Side chain replacements in a minibinder against ZapE

The target is cell division protein ZapE from an Alphaproteobacteria bacterium.

Target sequence: MAGRDITIAKVAGDIGYASFASLCDAPLAARDYLAIAGRFAGLVLADIPQFTEKDEHLARRFMWLIDALYDRGRFLVASAATDINDLYAGHQWRFEFDRTASRLGEMVARGQTTGS

Starting minibinder sequence: MEIKYEKSFKNGIIKVVIDGNEVVFLIIIPPEDRKRVLEGIKKLVEENPEDEALKAFYEALKEV

Predicted complex (target, then binder):
Amino acid sequence: MAGRDITIAKVAGDIGYASFASLCDAPLAARDYLAIAGRFAGLVLADIPQFTEKDEHLARRFMWLIDALYDRGRFLVASAATDINDLYAGHQWRFEFDRTASRLGEMVARGQTTGS
Amino acid sequence: MEIKYEKSFKNGIIKVVIDGNEVVFLIIIPPEDRKRVLEGIKKLVEENPEDEALKAFYEALKEV
Repeated sequence: MAGRDITIAKVAGDIGYASFASLCDAPLAARDYLAIAGRFAGLVLADIPQFTEKDEHLARRFMWLIDALYDRGRFLVASAATDINDLYAGHQWRFEFDRTASRLGEMVARGQTTGS
Repeated sequence: MEIKYEKSFKNGIIKVVIDGNEVVFLIIIPPEDRKRVLEGIKKLVEENPEDEALKAFYEALKEV
């Protein structure tokens, strides 16, 4: 188990800290993002880029990561180059990324209203 | 590092300027976890004092 983990650079209890590149510019599959969402209560994720046409593989992995976090109700604290609606500037996953952006928006809304 | 906060259009999304560059923070934390997450990020910052990104996360999260 130890030493075979996906590259989560820093850990504080059940909180993982990693750069976007370490998680999504790596040869990981959807299953790996499910494992991350199962291991941590949430992630601090640094430096999400705007996804251009050269970054379609990164956008795909980001969508897998967000799906995993969304399905498990995990927290996300992230820094990004743009607003959610501007993150995707490619063509291949245009409609799929709209779903991911909607899920991010729903996650934000839920974080604001759970007190009732 | 100079951080300047801008008004968020959605609660949990914070735009800042860091050293002349716009950065967007996305903060999605269930209310029951906010204290624990803030304390955890504070610990990460303390353990990693040269990581300016972690400091920015902590400062942004304190404004929420």

Nothing here is measured; every structure and outcome is a computed prediction.

Trial 1, L26Q+L44F+L54F, is predicted to be very damaging. In the starting binder, strand 2 residue Leu26 lies against target Ile84, helix 1 residue Leu44 against target Lys10 and Ala12, and helix 2 residue Leu54 against target Tyr17. The variant cannot be placed reliably. A polar glutamine beside nonpolar Ile84 is a plausible cause, but the three effects cannot be separated.

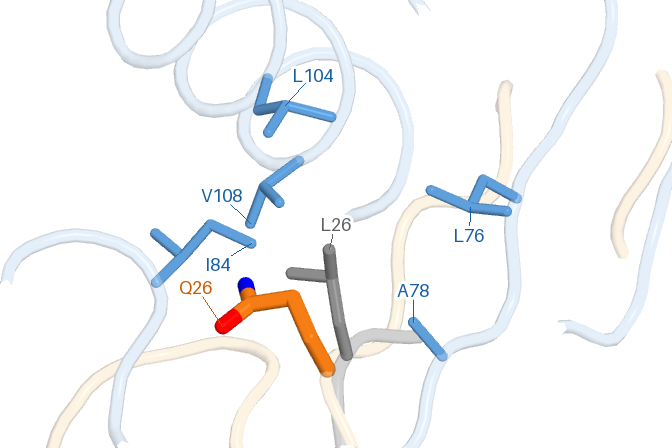
L26Q near target Ala78, Ile84 and Leu104, with the old side chain gray, the new one orange and target residues blue. Dashes in these pictures mark polar contacts in a single prediction; some don't hold up in repeat predictions, and the text doesn't count them.

Trial 2, L44Q+F57D, ranks far lower than the start. Binder Phe57, in helix 2, covers target Tyr17, Val44, Ala46 and Val77 through Ser79. No dependable complex emerges for the variant, probably because a small charged aspartate cannot replace a ring on this largely nonpolar surface. Gln44 may add to the loss.

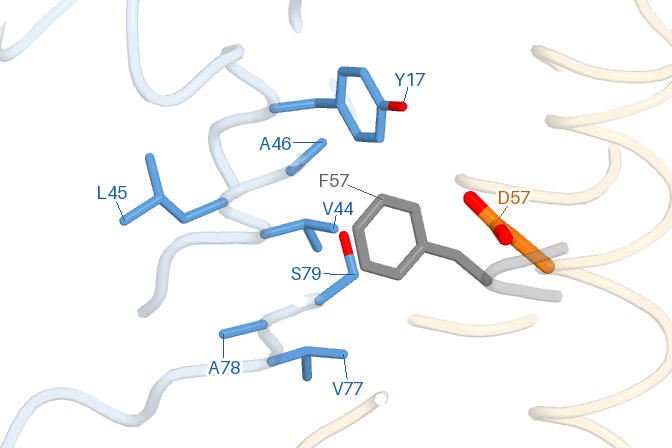
F57D among target Tyr17, Val44, Ala46 and Val77.

In trial 3, N48I+D51N, computed binding goes down. In this binder loop, Ile48 touches target Lys10 as the asparagine did. Asn51 keeps the hydrogen bond to target Tyr17 but no longer rests against it. That looser fit may matter, as may removing polar and acidic groups near a lysine.

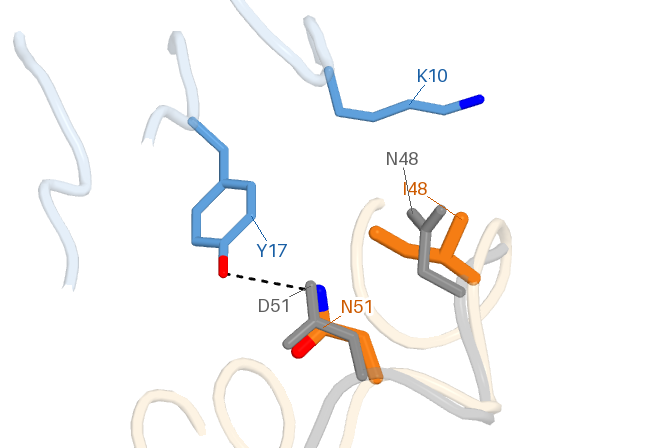
D51N and N48I beside target Lys10 and Tyr17.

Trial 4, I27L+I28A+D33E, is computed to be favorable and becomes the best design so far. On binder strand 2, Ala28 retains isoleucine's backbone hydrogen bond to target Leu76 and its contacts with Leu76, Met107 and Val108, suggesting that a methyl group is enough here. Binder Leu27 only grazes the target, and position 33 in helix 1 has no lasting contact before or after. Binder Leu44 and Phe57 gain target Val11 and Leu45, respectively, so the binder may settle more closely, though no single replacement can be credited.

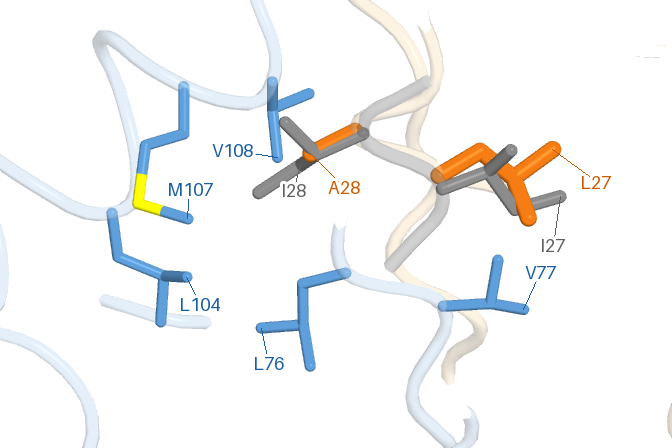
I28A and I27L near target Leu76, Val77, Met107 and Val108.

Trial 5, G40S+I41W, is expected to give a weaker binder than the trial 4 design. In binder helix 1, Ser40 remains marginal to the interface, while Trp41 keeps isoleucine's contact with target Val44 and reaches Tyr17. Binder Asp51 loses its hydrogen bond and packing with that tyrosine, so the large ring may gain its contact at a neighbor's expense.

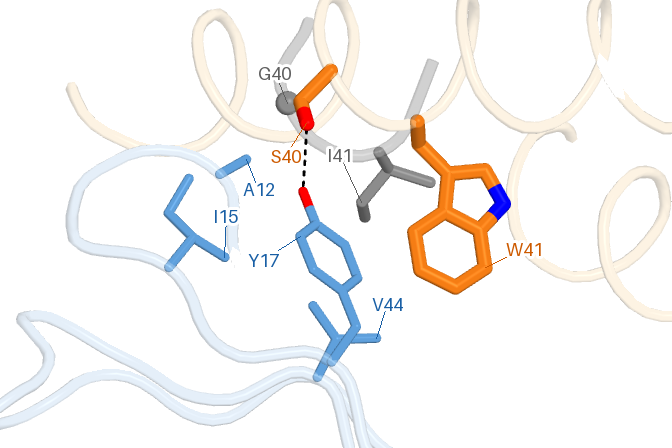
I41W and G40S with target Ala12, Ile15, Tyr17 and Val44.

With trial 6, L26D+V37E+A53P, computed binding goes down sharply. Acids replace binder Leu26 and Val37, which lay against target Ile84 and Phe75, and proline enters helix 2 at the interface rim. There is no trustworthy bound structure to inspect, but burying charges and disturbing a helix are both likely costs.

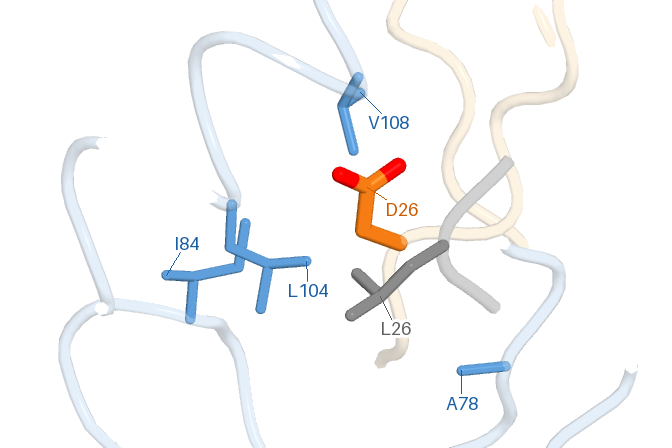
L26D laid onto the earlier design's pose, near target Ile84, Leu104 and Val108.

Trial 7, A28D+L61W, is computed to be strongly unfavorable. Binder Asp28 keeps the backbone bond to target Leu76, but now lies against Phe75 and Met107, giving up packing with Leu76 and Val108. Trp61 in binder helix 2 only brushes target Val77, as leucine did. A carboxylate in nonpolar surroundings is the likelier problem.

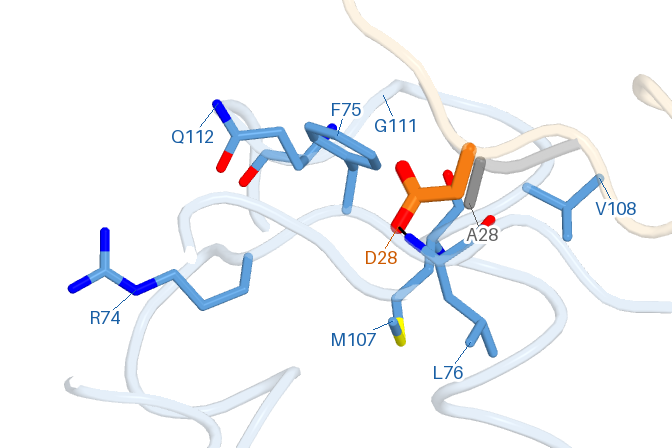
A28D among target Phe75, Leu76, Met107 and Val108.

Trial 8, L26I+P31K, ranks higher, and both replacements are carried forward. Binder Ile26 preserves the backbone bond to target Ala78 and the contact with Ile84, and also reaches Leu104. Isoleucine branches close to the backbone, which suits a strand, and its shape may fill this hydrophobic patch better. At the start of helix 1, Lys31 only skims target Gly111 and Thr114, where proline sat snugly. The contacts point to position 26, although it is not tested alone.

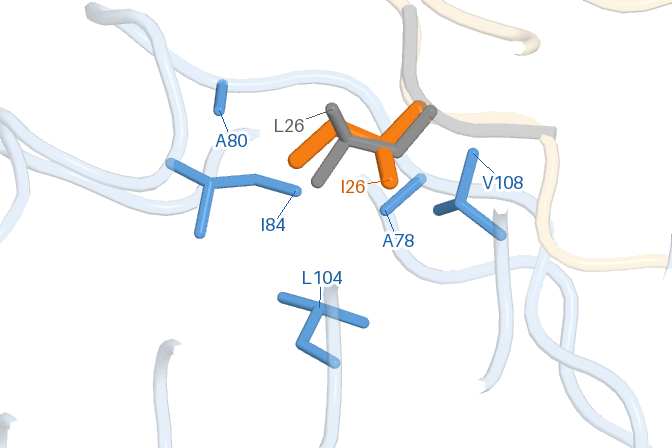
L26I beside target Ala78, Ile84 and Leu104.

Trial 9, L44W+K55N, is predicted to be advantageous and gives the new best design so far. Binder Trp44 holds leucine's contacts with target Lys10, Val11 and Ala12 and extends to Ile15, Tyr17 and Val44. Position 55, in helix 2, stays off the target with either side chain. The broad indole ring therefore probably supplies the gain, even though binder Asp51 loses its salt bridge to target Lys10 and its hydrogen bond to Tyr17.

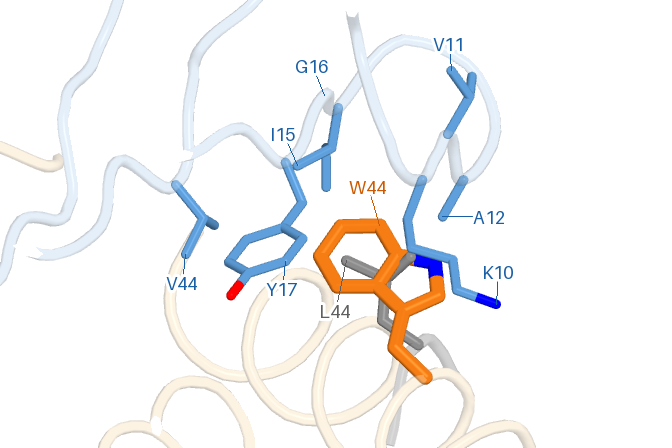
L44W with target Lys10, Val11, Ala12, Ile15, Tyr17 and Val44.

Trial 10, V23T+V24I+A53D, ranks about level with the trial 9 design and is not kept. On binder strand 2, Thr23 stays peripheral, and Ile24 repeats valine's backbone bond to target Ala80 and contacts with Thr82 and Asp83. Binder Asp53 packs against target Ala46 but approaches the negative Asp47, so a small gain and a repulsion may cancel.

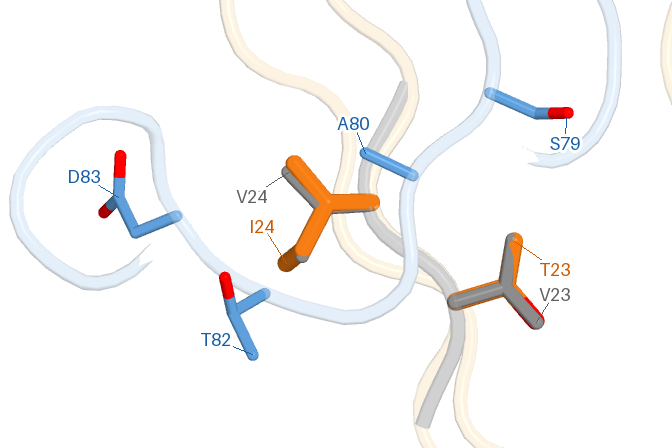
V24I and V23T near target Ser79, Ala80, Thr82 and Asp83.

Trial 11, K4E+V24I, leaves computed binding essentially unchanged. The charge reversal falls in a binder loop that does not engage the target, and Ile24 again does what valine did. Its extra carbon appears to add nothing, and neither replacement is retained.

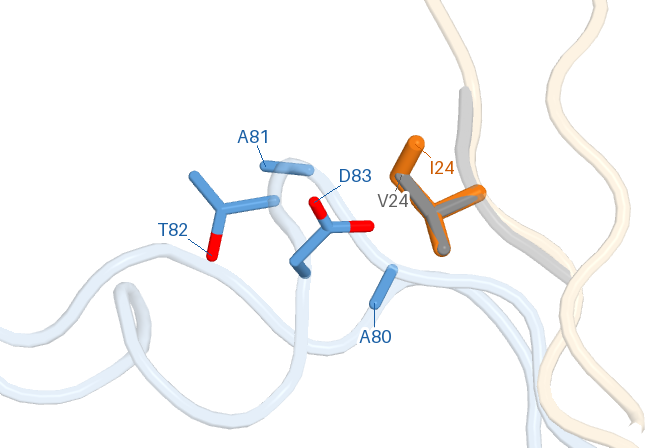
V24I beside target Ala80, Ala81, Thr82 and Asp83.

Trial 12, V24I+V37T+K42R, is computed to be unfavorable. In binder helix 1, Val37 sat against target Ile15 and Phe75, whereas Thr37 hardly reaches them. Ile24 keeps valine's contacts, and position 42 remains outside the interface. The salt bridge from binder Lys15 to target Asp83 also disappears.

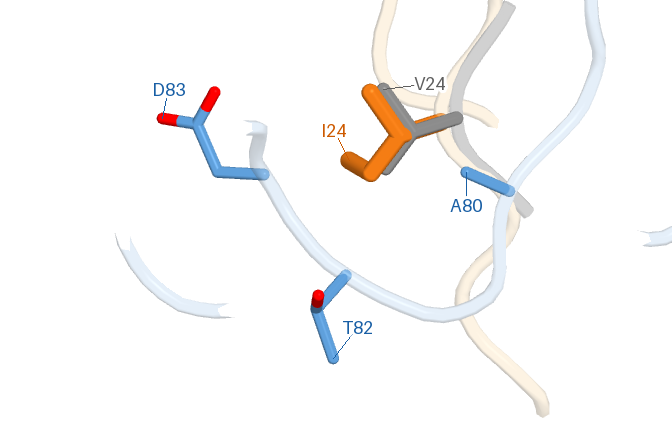
V24I with target Ala80, Thr82 and Asp83.

Trial 13, K35R+E50N+A53D, is predicted to be tolerated, without a gain, and is set aside. Binder positions 35, in helix 1, and 50, in a loop, have no persistent target partner in either form. Asp53 again combines contact with target Ala46 and a like charge near Asp47.

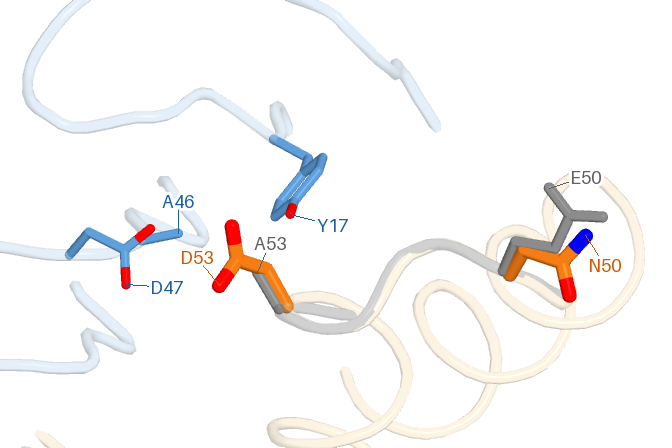
A53D and E50N with target Tyr17, Ala46 and Asp47.

For trial 14, Y5L+D51S, the predicted effect is neutral, and the best design so far stands. Binder loop position 5 is clear of the target before and after. Asp51 by now only grazes target Tyr17, which may explain why serine can give up that contact at no evident cost.

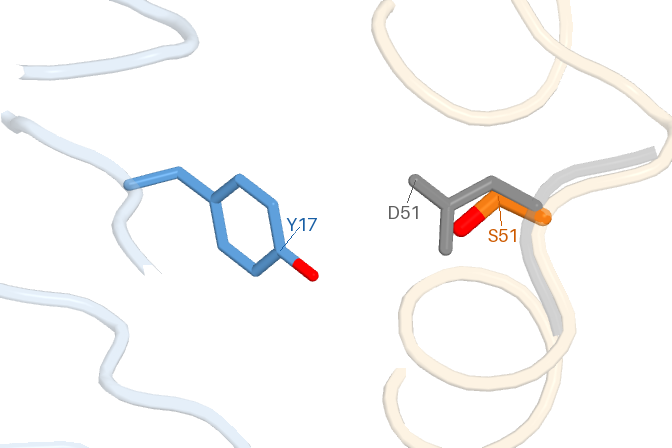
D51S near target Tyr17.

Trial 15, V24I+V37T, ranks lower. Binder Thr37 again loosens the contact with target Ile15 and Phe75, and binder Lys15 again loses its salt bridge. Since V24I was tolerated in trials 10 and 11, V37T is the probable cause. Threonine has nearly valine's shape but trades a methyl for a hydroxyl, so this patch seems to need nonpolar character as well as fit.

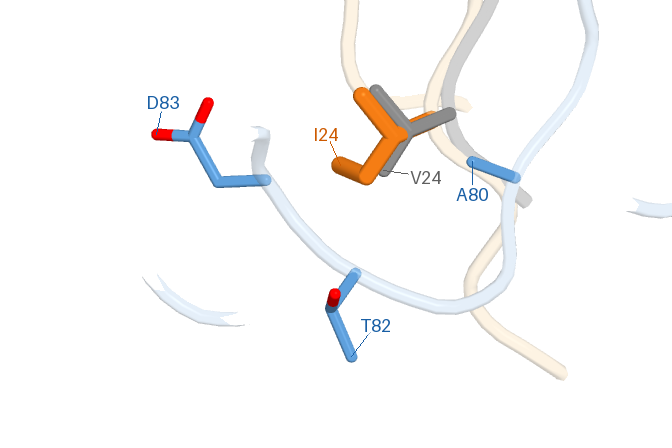
V24I next to target Ala80, Thr82 and Asp83.

Trial 16, V24M+A28Y, is expected to give a much weaker binder. Met24 reproduces valine's contacts. Binder Tyr28 keeps its backbone bond but leaves the side chains of target Leu76 and Val108, lying against Phe75, Met107 and Gly111. The ring is probably too large for the space alanine occupies.

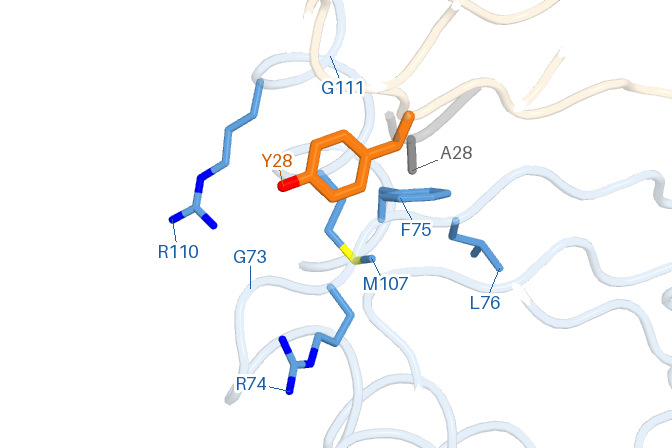
A28Y among target Phe75, Leu76, Met107 and Gly111.

Trial 17, A28R+A53S, is predicted to be severely damaging. Binder Arg28 retains only target Met107, the binder shifts, and the backbone bonds to target Leu76 and Ala80 are lost. A new hydrogen bond from binder Ser53 to target Asp47 does not compensate. The long, charged arginine likely pries the paired strands apart.

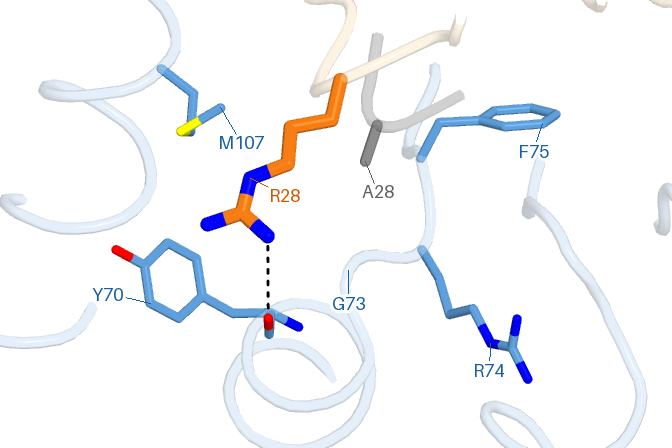
A28R near target Phe75 and Met107, with the old binder laid onto the new pose.

The best design overall comes from trial 9 and carries L26I+I27L+I28A+P31K+D33E+L44W+K55N. It ranks far higher than the start, and its interface is predicted with confidence.

Final sequence: MEIKYEKSFKNGIIKVVIDGNEVVFILAIPKEERKRVLEGIKKWVEENPEDEALNAFYEALKEV

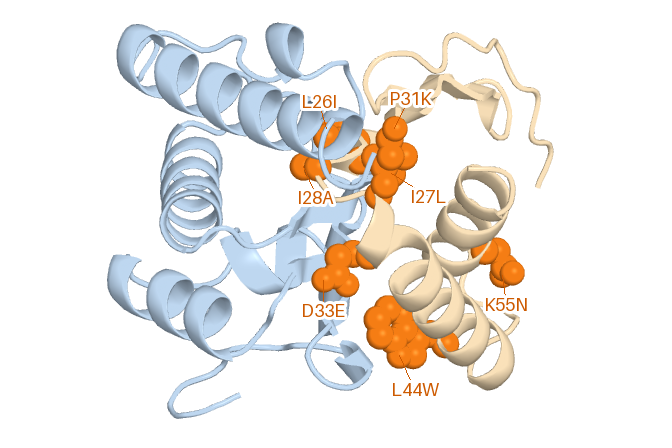
The final complex, with the target pale blue, the binder pale orange and side chains that differ from the start as orange spheres.

The predictions favor a binder whose strand 2 pairs with the target, through backbone hydrogen bonds from positions 24, 26 and 28 to target Ala80, Ala78 and Leu76. Position 24 accepts valine or isoleucine. Position 26 does best with a branched hydrophobic side chain reaching target Ile84 and Leu104, and position 28 with a small nonpolar one. From the binder's helices, the predictions favor valine at 37 against target Ile15 and Phe75, tryptophan at 44 across the surface around target Ala12 and Tyr17, and phenylalanine at 57 over target Val44 and Val77. Salt bridges, such as binder Lys15 with target Asp83, border this core.

Because replacements came in groups, what to avoid is inferred: polar or charged groups at binder positions 26, 37 and 57, charge or great bulk at 28, and a large ring at 41.